Scientist: The target is a Tir chaperone family protein from Sutterella sp.: MQTDEFIAQINEITGLALAPDSDSAVAFTYQNRNVLLRFVEEQGVCLVFTEIGRLEPAALPGALVDLMEANHLLSDTQGGALSFQRQSGMVSLNFLMPCEGPNAADAFVSRLNRALTVSDEWAQRIREINAKAIESVESTIRDLQEHGGSTGEPLSFESMSFGMTL

The starting design is a 77-residue minibinder: NRISFKDFLFFRRVFFGDDDDDYEYSDEDYKQADLIFKLYVLIKKGKTKEEILEKLSDEELEKIKKFLKKERKRLNQ

In silico complex, binder last:
Amino acid sequence: MQTDEFIAQINEITGLALAPDSDSAVAFTYQNRNVLLRFVEEQGVCLVFTEIGRLEPAALPGALVDLMEANHLLSDTQGGALSFQRQSGMVSLNFLMPCEGPNAADAFVSRLNRALTVSDEWAQRIREINAKAIESVESTIRDLQEHGGSTGEPLSFESMSFGMTL
Amino acid sequence: NRISFKDFLFFRRVFFGDDDDDYEYSDEDYKQADLIFKLYVLIKKGKTKEEILEKLSDEELEKIKKFLKKERKRLNQ
């Protein structure tokens, strides 16, 4: 099955109007979530990338360990991979799908729907991680600036702790 | 040939729009992240309040506080 036929079958199943660009990539929004496809035609596979959310700068010291731990079990990602892009803070869920064979398009759509559910769950968790990190840094700064605080005593790791155990 | 995360970011910029206002960390984001990380490192090293305040000025701490208010507003939208 050529990539064009696979895309056409996806369009028929979903009602989308996907078309590859000059780089063999397809970018689109499905169920309010950004999705990127890249075809590796020599291997008969499609790389799928679902956008989850952005880590705020305040969350960076602690959040990446949580993401790595979630990948270790794979059950938290239903077999996909959580990724982080350093320049933007973007977190995404990635997986591979065959794009050849008589059932490839149906399997792809089924897998994409499950990935979007996982991505929605992780988007909420990323929002929670961001909020907790912001509160922790705010609390720490408040403690540093308080008049009459305990002098000479180290600040507790808990005011900066949001999964930052090594 | 495997797709890299650089390829993904390039494709996302190209395909989701020329306006990439919310996708990249700004210069301010990088600067404040560095200050927050410096704070974390000082606390991890067991520095006292006075030692931390010697390394991070009141002005820097106030900038972090203003920055965190912006981050909180983004999360509530």

Where do they meet?

Colleague: Binder helix 1 lies against strands carrying target L36, R38 and F49, and the following loop reaches target R86 through G89. Binder helices 2 to 4 cover target P57 and P61 and the helix bearing target I134, V137, I141 and L144. All structures and binding outcomes here are computer predictions, not measurements. Each design is compared with the incumbent, the best so far, and residues are the binder's unless marked as the target's.

Scientist: Y40 in helix 2 packs against target P61, F157 and M160. Is Y40M worth synthesizing for tighter binding?

Colleague: Probably not; predicted binding looks unchanged. Methionine keeps those partners and adds target F162 and M164, suggesting that either side chain suits this hydrophobic patch.

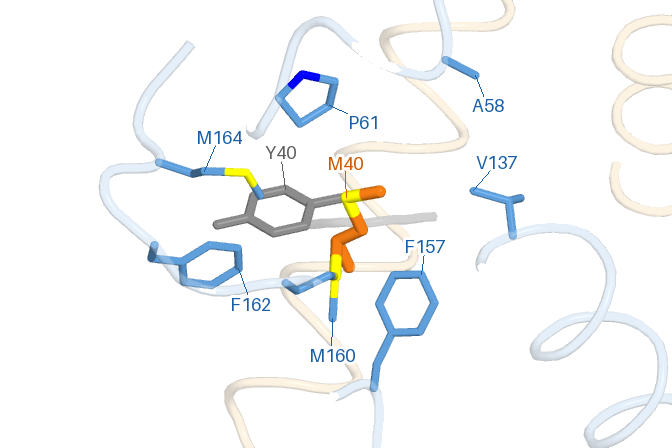
Y40M, with the old side chain gray, the new one orange, and target residues including P61, F157 and M160 blue. In every panel, a dashed line is a polar contact in that particular model; a bond that most other predictions lack is treated as absent in the text.

Scientist: K65 in helix 4 touches target I141 and hydrogen-bonds to target Q145. What does K65T do to binding?

Colleague: Predicted binding is essentially unaltered. The shorter threonine only grazes target I141, and both it and E62 lack the hydrogen bonds to target Q145, which therefore seem dispensable.

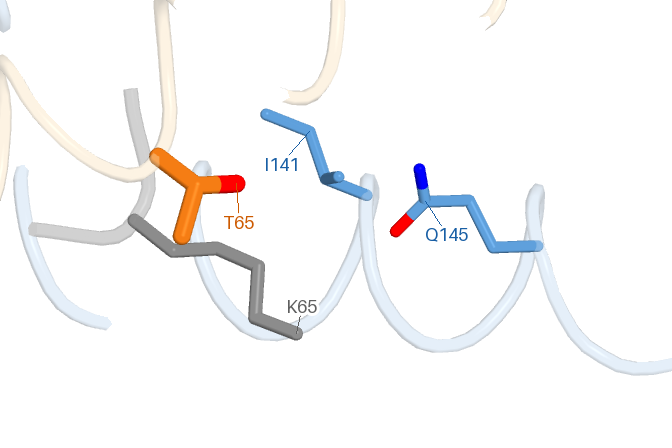
K65T beside target I141 and Q145.

Scientist: Loop residue Y25 nestles among target R54, P57, L60 and R86 through G89, hydrogen-bonding to the backbones of target L55 and Q87. A33 in helix 2 touches target P57. With Y25V and A33R, would the binder hold more firmly?

Colleague: No, about as firmly in the model. Valine keeps only target Q87, while arginine meets target P57, near the like charge of target R86. The binder shifts and its N-terminus finds target N34, E51 and R127, which may compensate.

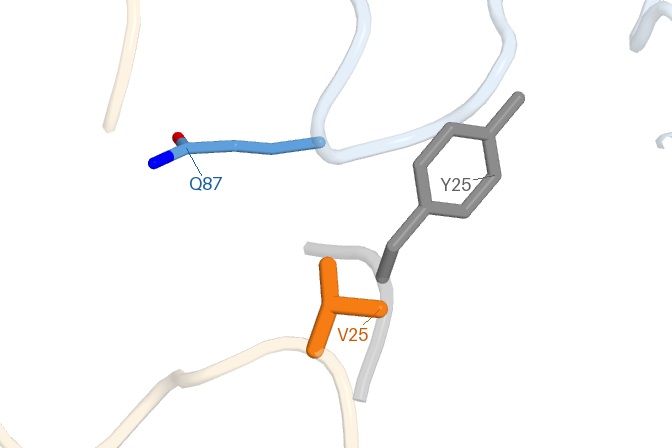
Y25V near target Q87, with the old binder laid onto the new pose.

Scientist: L39 in helix 2 rests on target T140, and D58 in helix 4 grazes target Q145. Do L39S and D58Y tighten or loosen the complex?

Colleague: They loosen the modelled complex greatly, leaving no reliable placement for the binder. Losing leucine's packing or adding a bulky ring could be responsible, but the two cannot be separated.

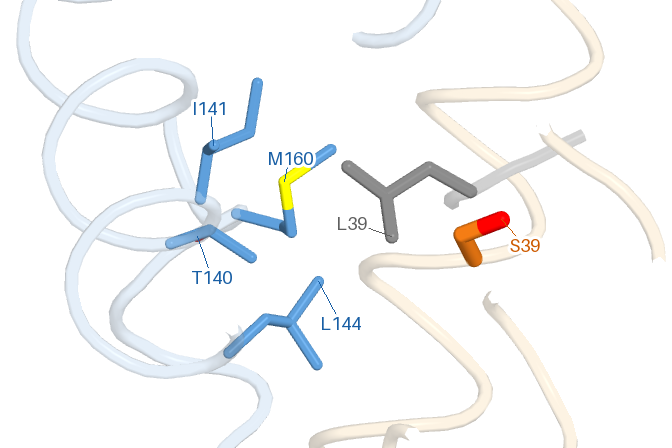
L39S laid onto the earlier pose, near target T140, I141 and L144.

Scientist: How do Y25M, at that same loop tyrosine, and I52F, where helix 3 meets target L144, alter the interaction?

Colleague: The predicted interaction is sharply diminished, with no dependable bound arrangement. Methionine lacks tyrosine's ring and hydroxyl, and phenylalanine might crowd target L144; either could contribute.

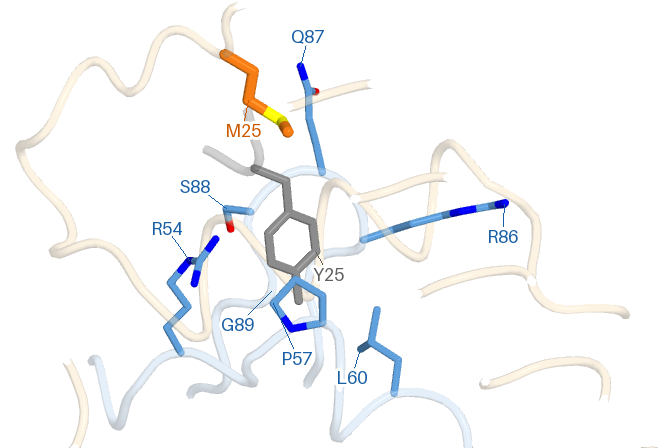
Y25M laid onto the earlier pose, near target P57, L60 and Q87.

Scientist: F8 in helix 1 contacts target F49, and L61 in helix 4 contacts target I141 and Q145. Is F8M with L61Y worth making?

Colleague: No, it is predicted to bind worse. M8 moves to target Q85, Y61 retains only target I141, and L39 leaves target T140. Tyrosine may fit poorly against the target helix, though neither substitution is tested alone.

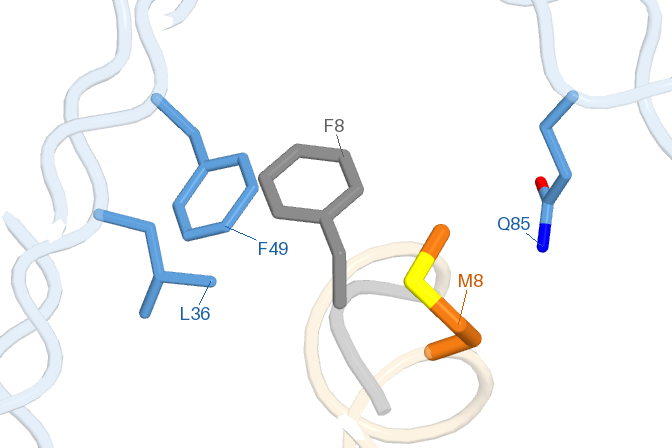
F8M among target L36, F49 and Q85.

Scientist: R72 in helix 4 leans on target I134 and forms a salt bridge with target E138. What is the consequence of R72I?

Colleague: Computed binding stays about the same. Isoleucine keeps the packing and gives up the salt bridge, so that charge pair probably adds little.

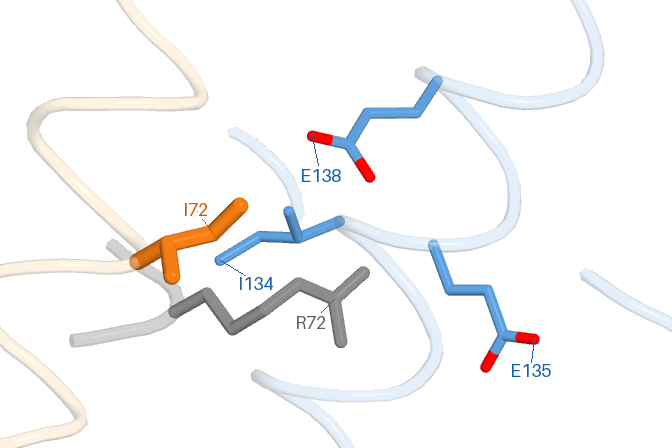
R72I beside target I134, E135 and E138.

Scientist: Back to Y25, between target P57 and the loop around target Q87. Would Y25A alone give a firmer hold?

Colleague: No, the predicted hold is weaker. Alanine merely brushes target R86 and Q87, both hydrogen bonds vanish, and D29 loses its salt bridge to target R54. Tyrosine seems to anchor this loop, a role the shifted valine design may have made up for elsewhere.

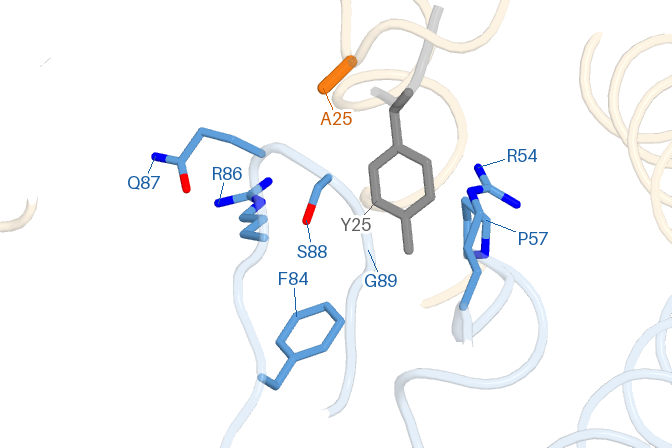
Y25A with target R54, P57 and R86 through G89.

Scientist: F37 in helix 2 sits on target P61, and F67 in helix 4 on target P57. Do F37I and F67Y tighten or loosen things?

Colleague: Neither; modelled binding is much the same. Each keeps its proline contact, suggesting that these spots accept different side chains with nonpolar surface.

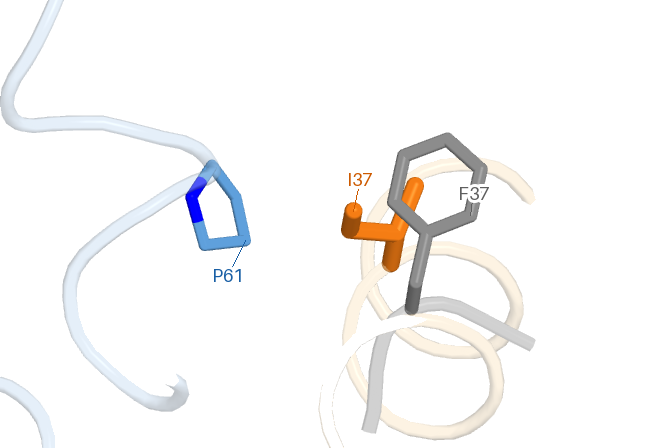
F37I against target P61.

Scientist: L68 in helix 4 packs against target I134, V137 and E138. How does L68E change the interaction?

Colleague: It is predicted to be far weaker, and no trustworthy pose emerges. Glutamate would put a charge against hydrophobic side chains and beside negative target E138, so lost hydration and repulsion are likely causes.

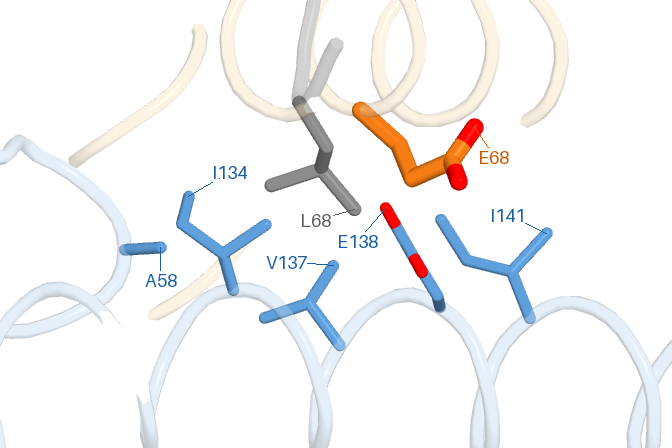
L68E laid onto the earlier pose, near target I134, V137 and E138.

Scientist: F16 in helix 1 skims target N34, and loop residue E24 skims target R54, Q87 and S88. Is F16L with E24Q worth synthesizing?

Colleague: Probably not; expected binding is unchanged. L16 just reaches target M90, and Q24 target R54. Both stay marginal, which may be why little happens.

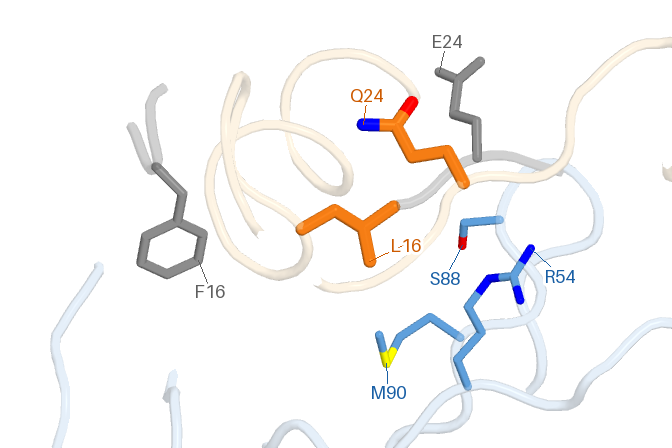
F16L and E24Q near target R54, S88 and M90, with the old binder laid onto the new pose.

Scientist: E50 in helix 3 touches target T151 and hydrogen-bonds to the backbone of target G152. How would you summarise E50T?

Colleague: No real change in predicted binding, so the starting design remains the incumbent. Threonine bonds to the backbone of target T151 instead, apparently an even trade.

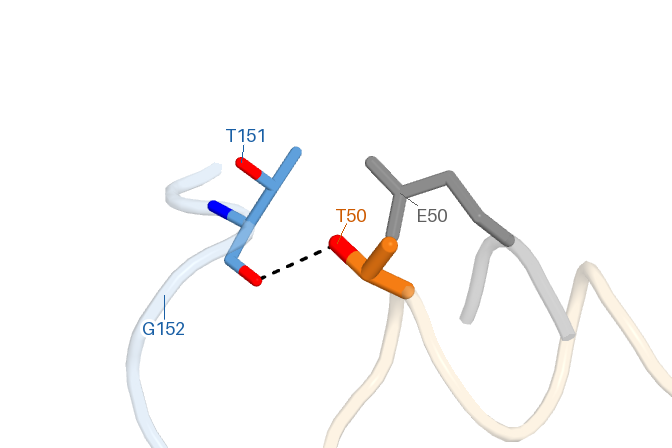
E50T beside target T151 and G152.

Scientist: F8 rests on target F49, while E24 hardly reaches target R54, Q87 and S88. Would F8Y with E24L grip more firmly?

Colleague: Yes, more firmly in the model, and this design becomes the incumbent. Y8 has no stable target contact, but L24 packs against target Q87 and S88. Y23 also gains target S88, L39 target F157, and Y40 target F162. Leucine's nonpolar surface may seat the loop better, though neither substitution can take the credit alone.

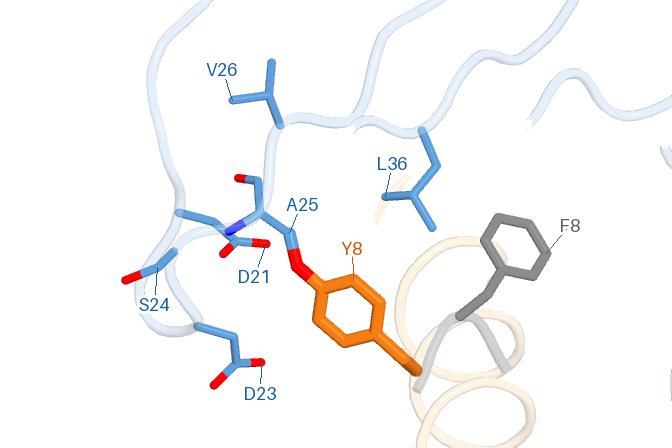
F8Y near target D21, A25 and L36, with the old binder laid onto the new pose.

Scientist: In that incumbent, I36 in helix 2 touches target A58 and V137. Does I36M tighten or loosen the complex?

Colleague: Neither, by prediction, so isoleucine stays. Methionine keeps both partners and adds target P57, suggesting that either hydrophobic residue fills the space adequately.

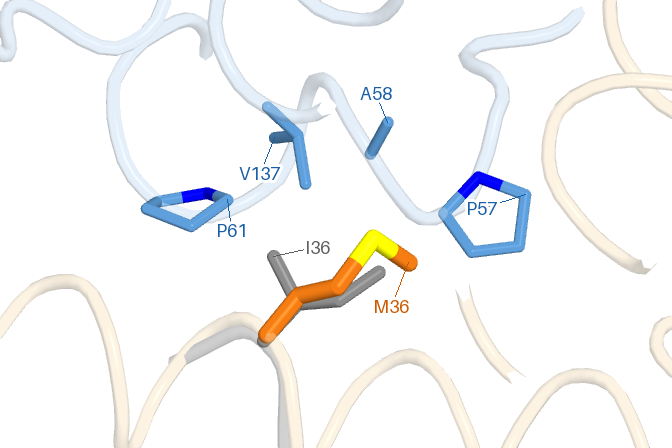
I36M among target P57, A58, P61 and V137.

Scientist: F5 in helix 1 makes no lasting contact with the target. How does F5Y alter the interaction?

Colleague: The predicted interaction is enhanced, making this the incumbent. Y5 has no consistent contact either. Elsewhere Y8 gains target Q87, Q32 gains target P57, and D22 makes a backbone hydrogen bond to target R54, while Y25 and D29 release target R54 and F67 leaves target P57. The effect may be indirect; the contacts do not explain it.

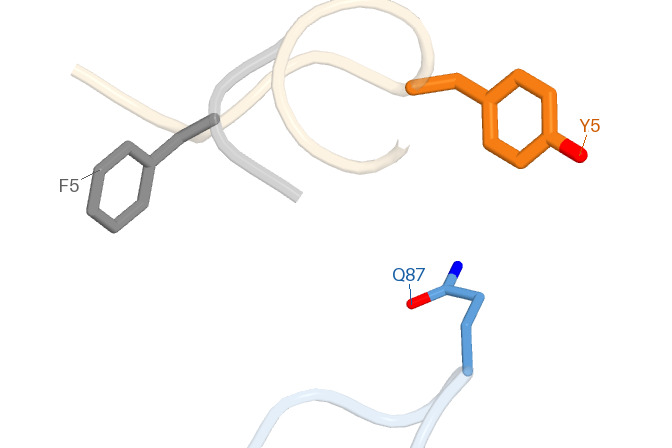
F5Y and target Q87, with the old binder laid onto the new pose.

Scientist: Which design is best overall?

Colleague: The one carrying F5Y, F8Y and E24L, predicted to bind better than the start through a confidently modelled interface: NRISYKDYLFFRRVFFGDDDDDYLYSDEDYKQADLIFKLYVLIKKGKTKEEILEKLSDEELEKIKKFLKKERKRLNQ

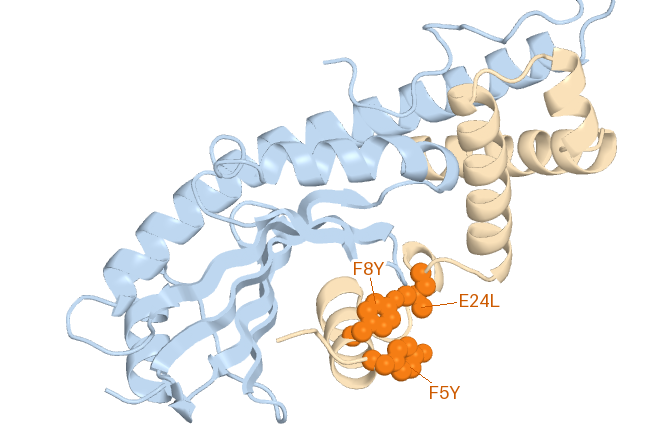
The final complex, with the target pale blue, the binder pale orange, and the F5Y, F8Y and E24L side chains as orange spheres.

Scientist: So what does this target want from a binder?

Colleague: The predictions favor a hydrophobic face along target I134 through L144, most clearly leucine at 68, and a tyrosine at 25 that both packs and hydrogen-bonds. L39, I52 and L61 look worth keeping, though their evidence comes from paired substitutions. F11 and F15 cover the target's strands with aromatic rings but are untested. Tyrosine at 5 is favored, as is the pairing of Y8 with L24.

Positions 36, 37, 40 and 67 accept the largely nonpolar alternatives tried, and the charges at 50, 65 and 72 seem individually optional. Extra contacts alone do not ensure better predicted binding. Avoid a negative charge at 68, trimming Y25 to alanine, and the pairs L39S with D58Y, Y25M with I52F, and F8M with L61Y.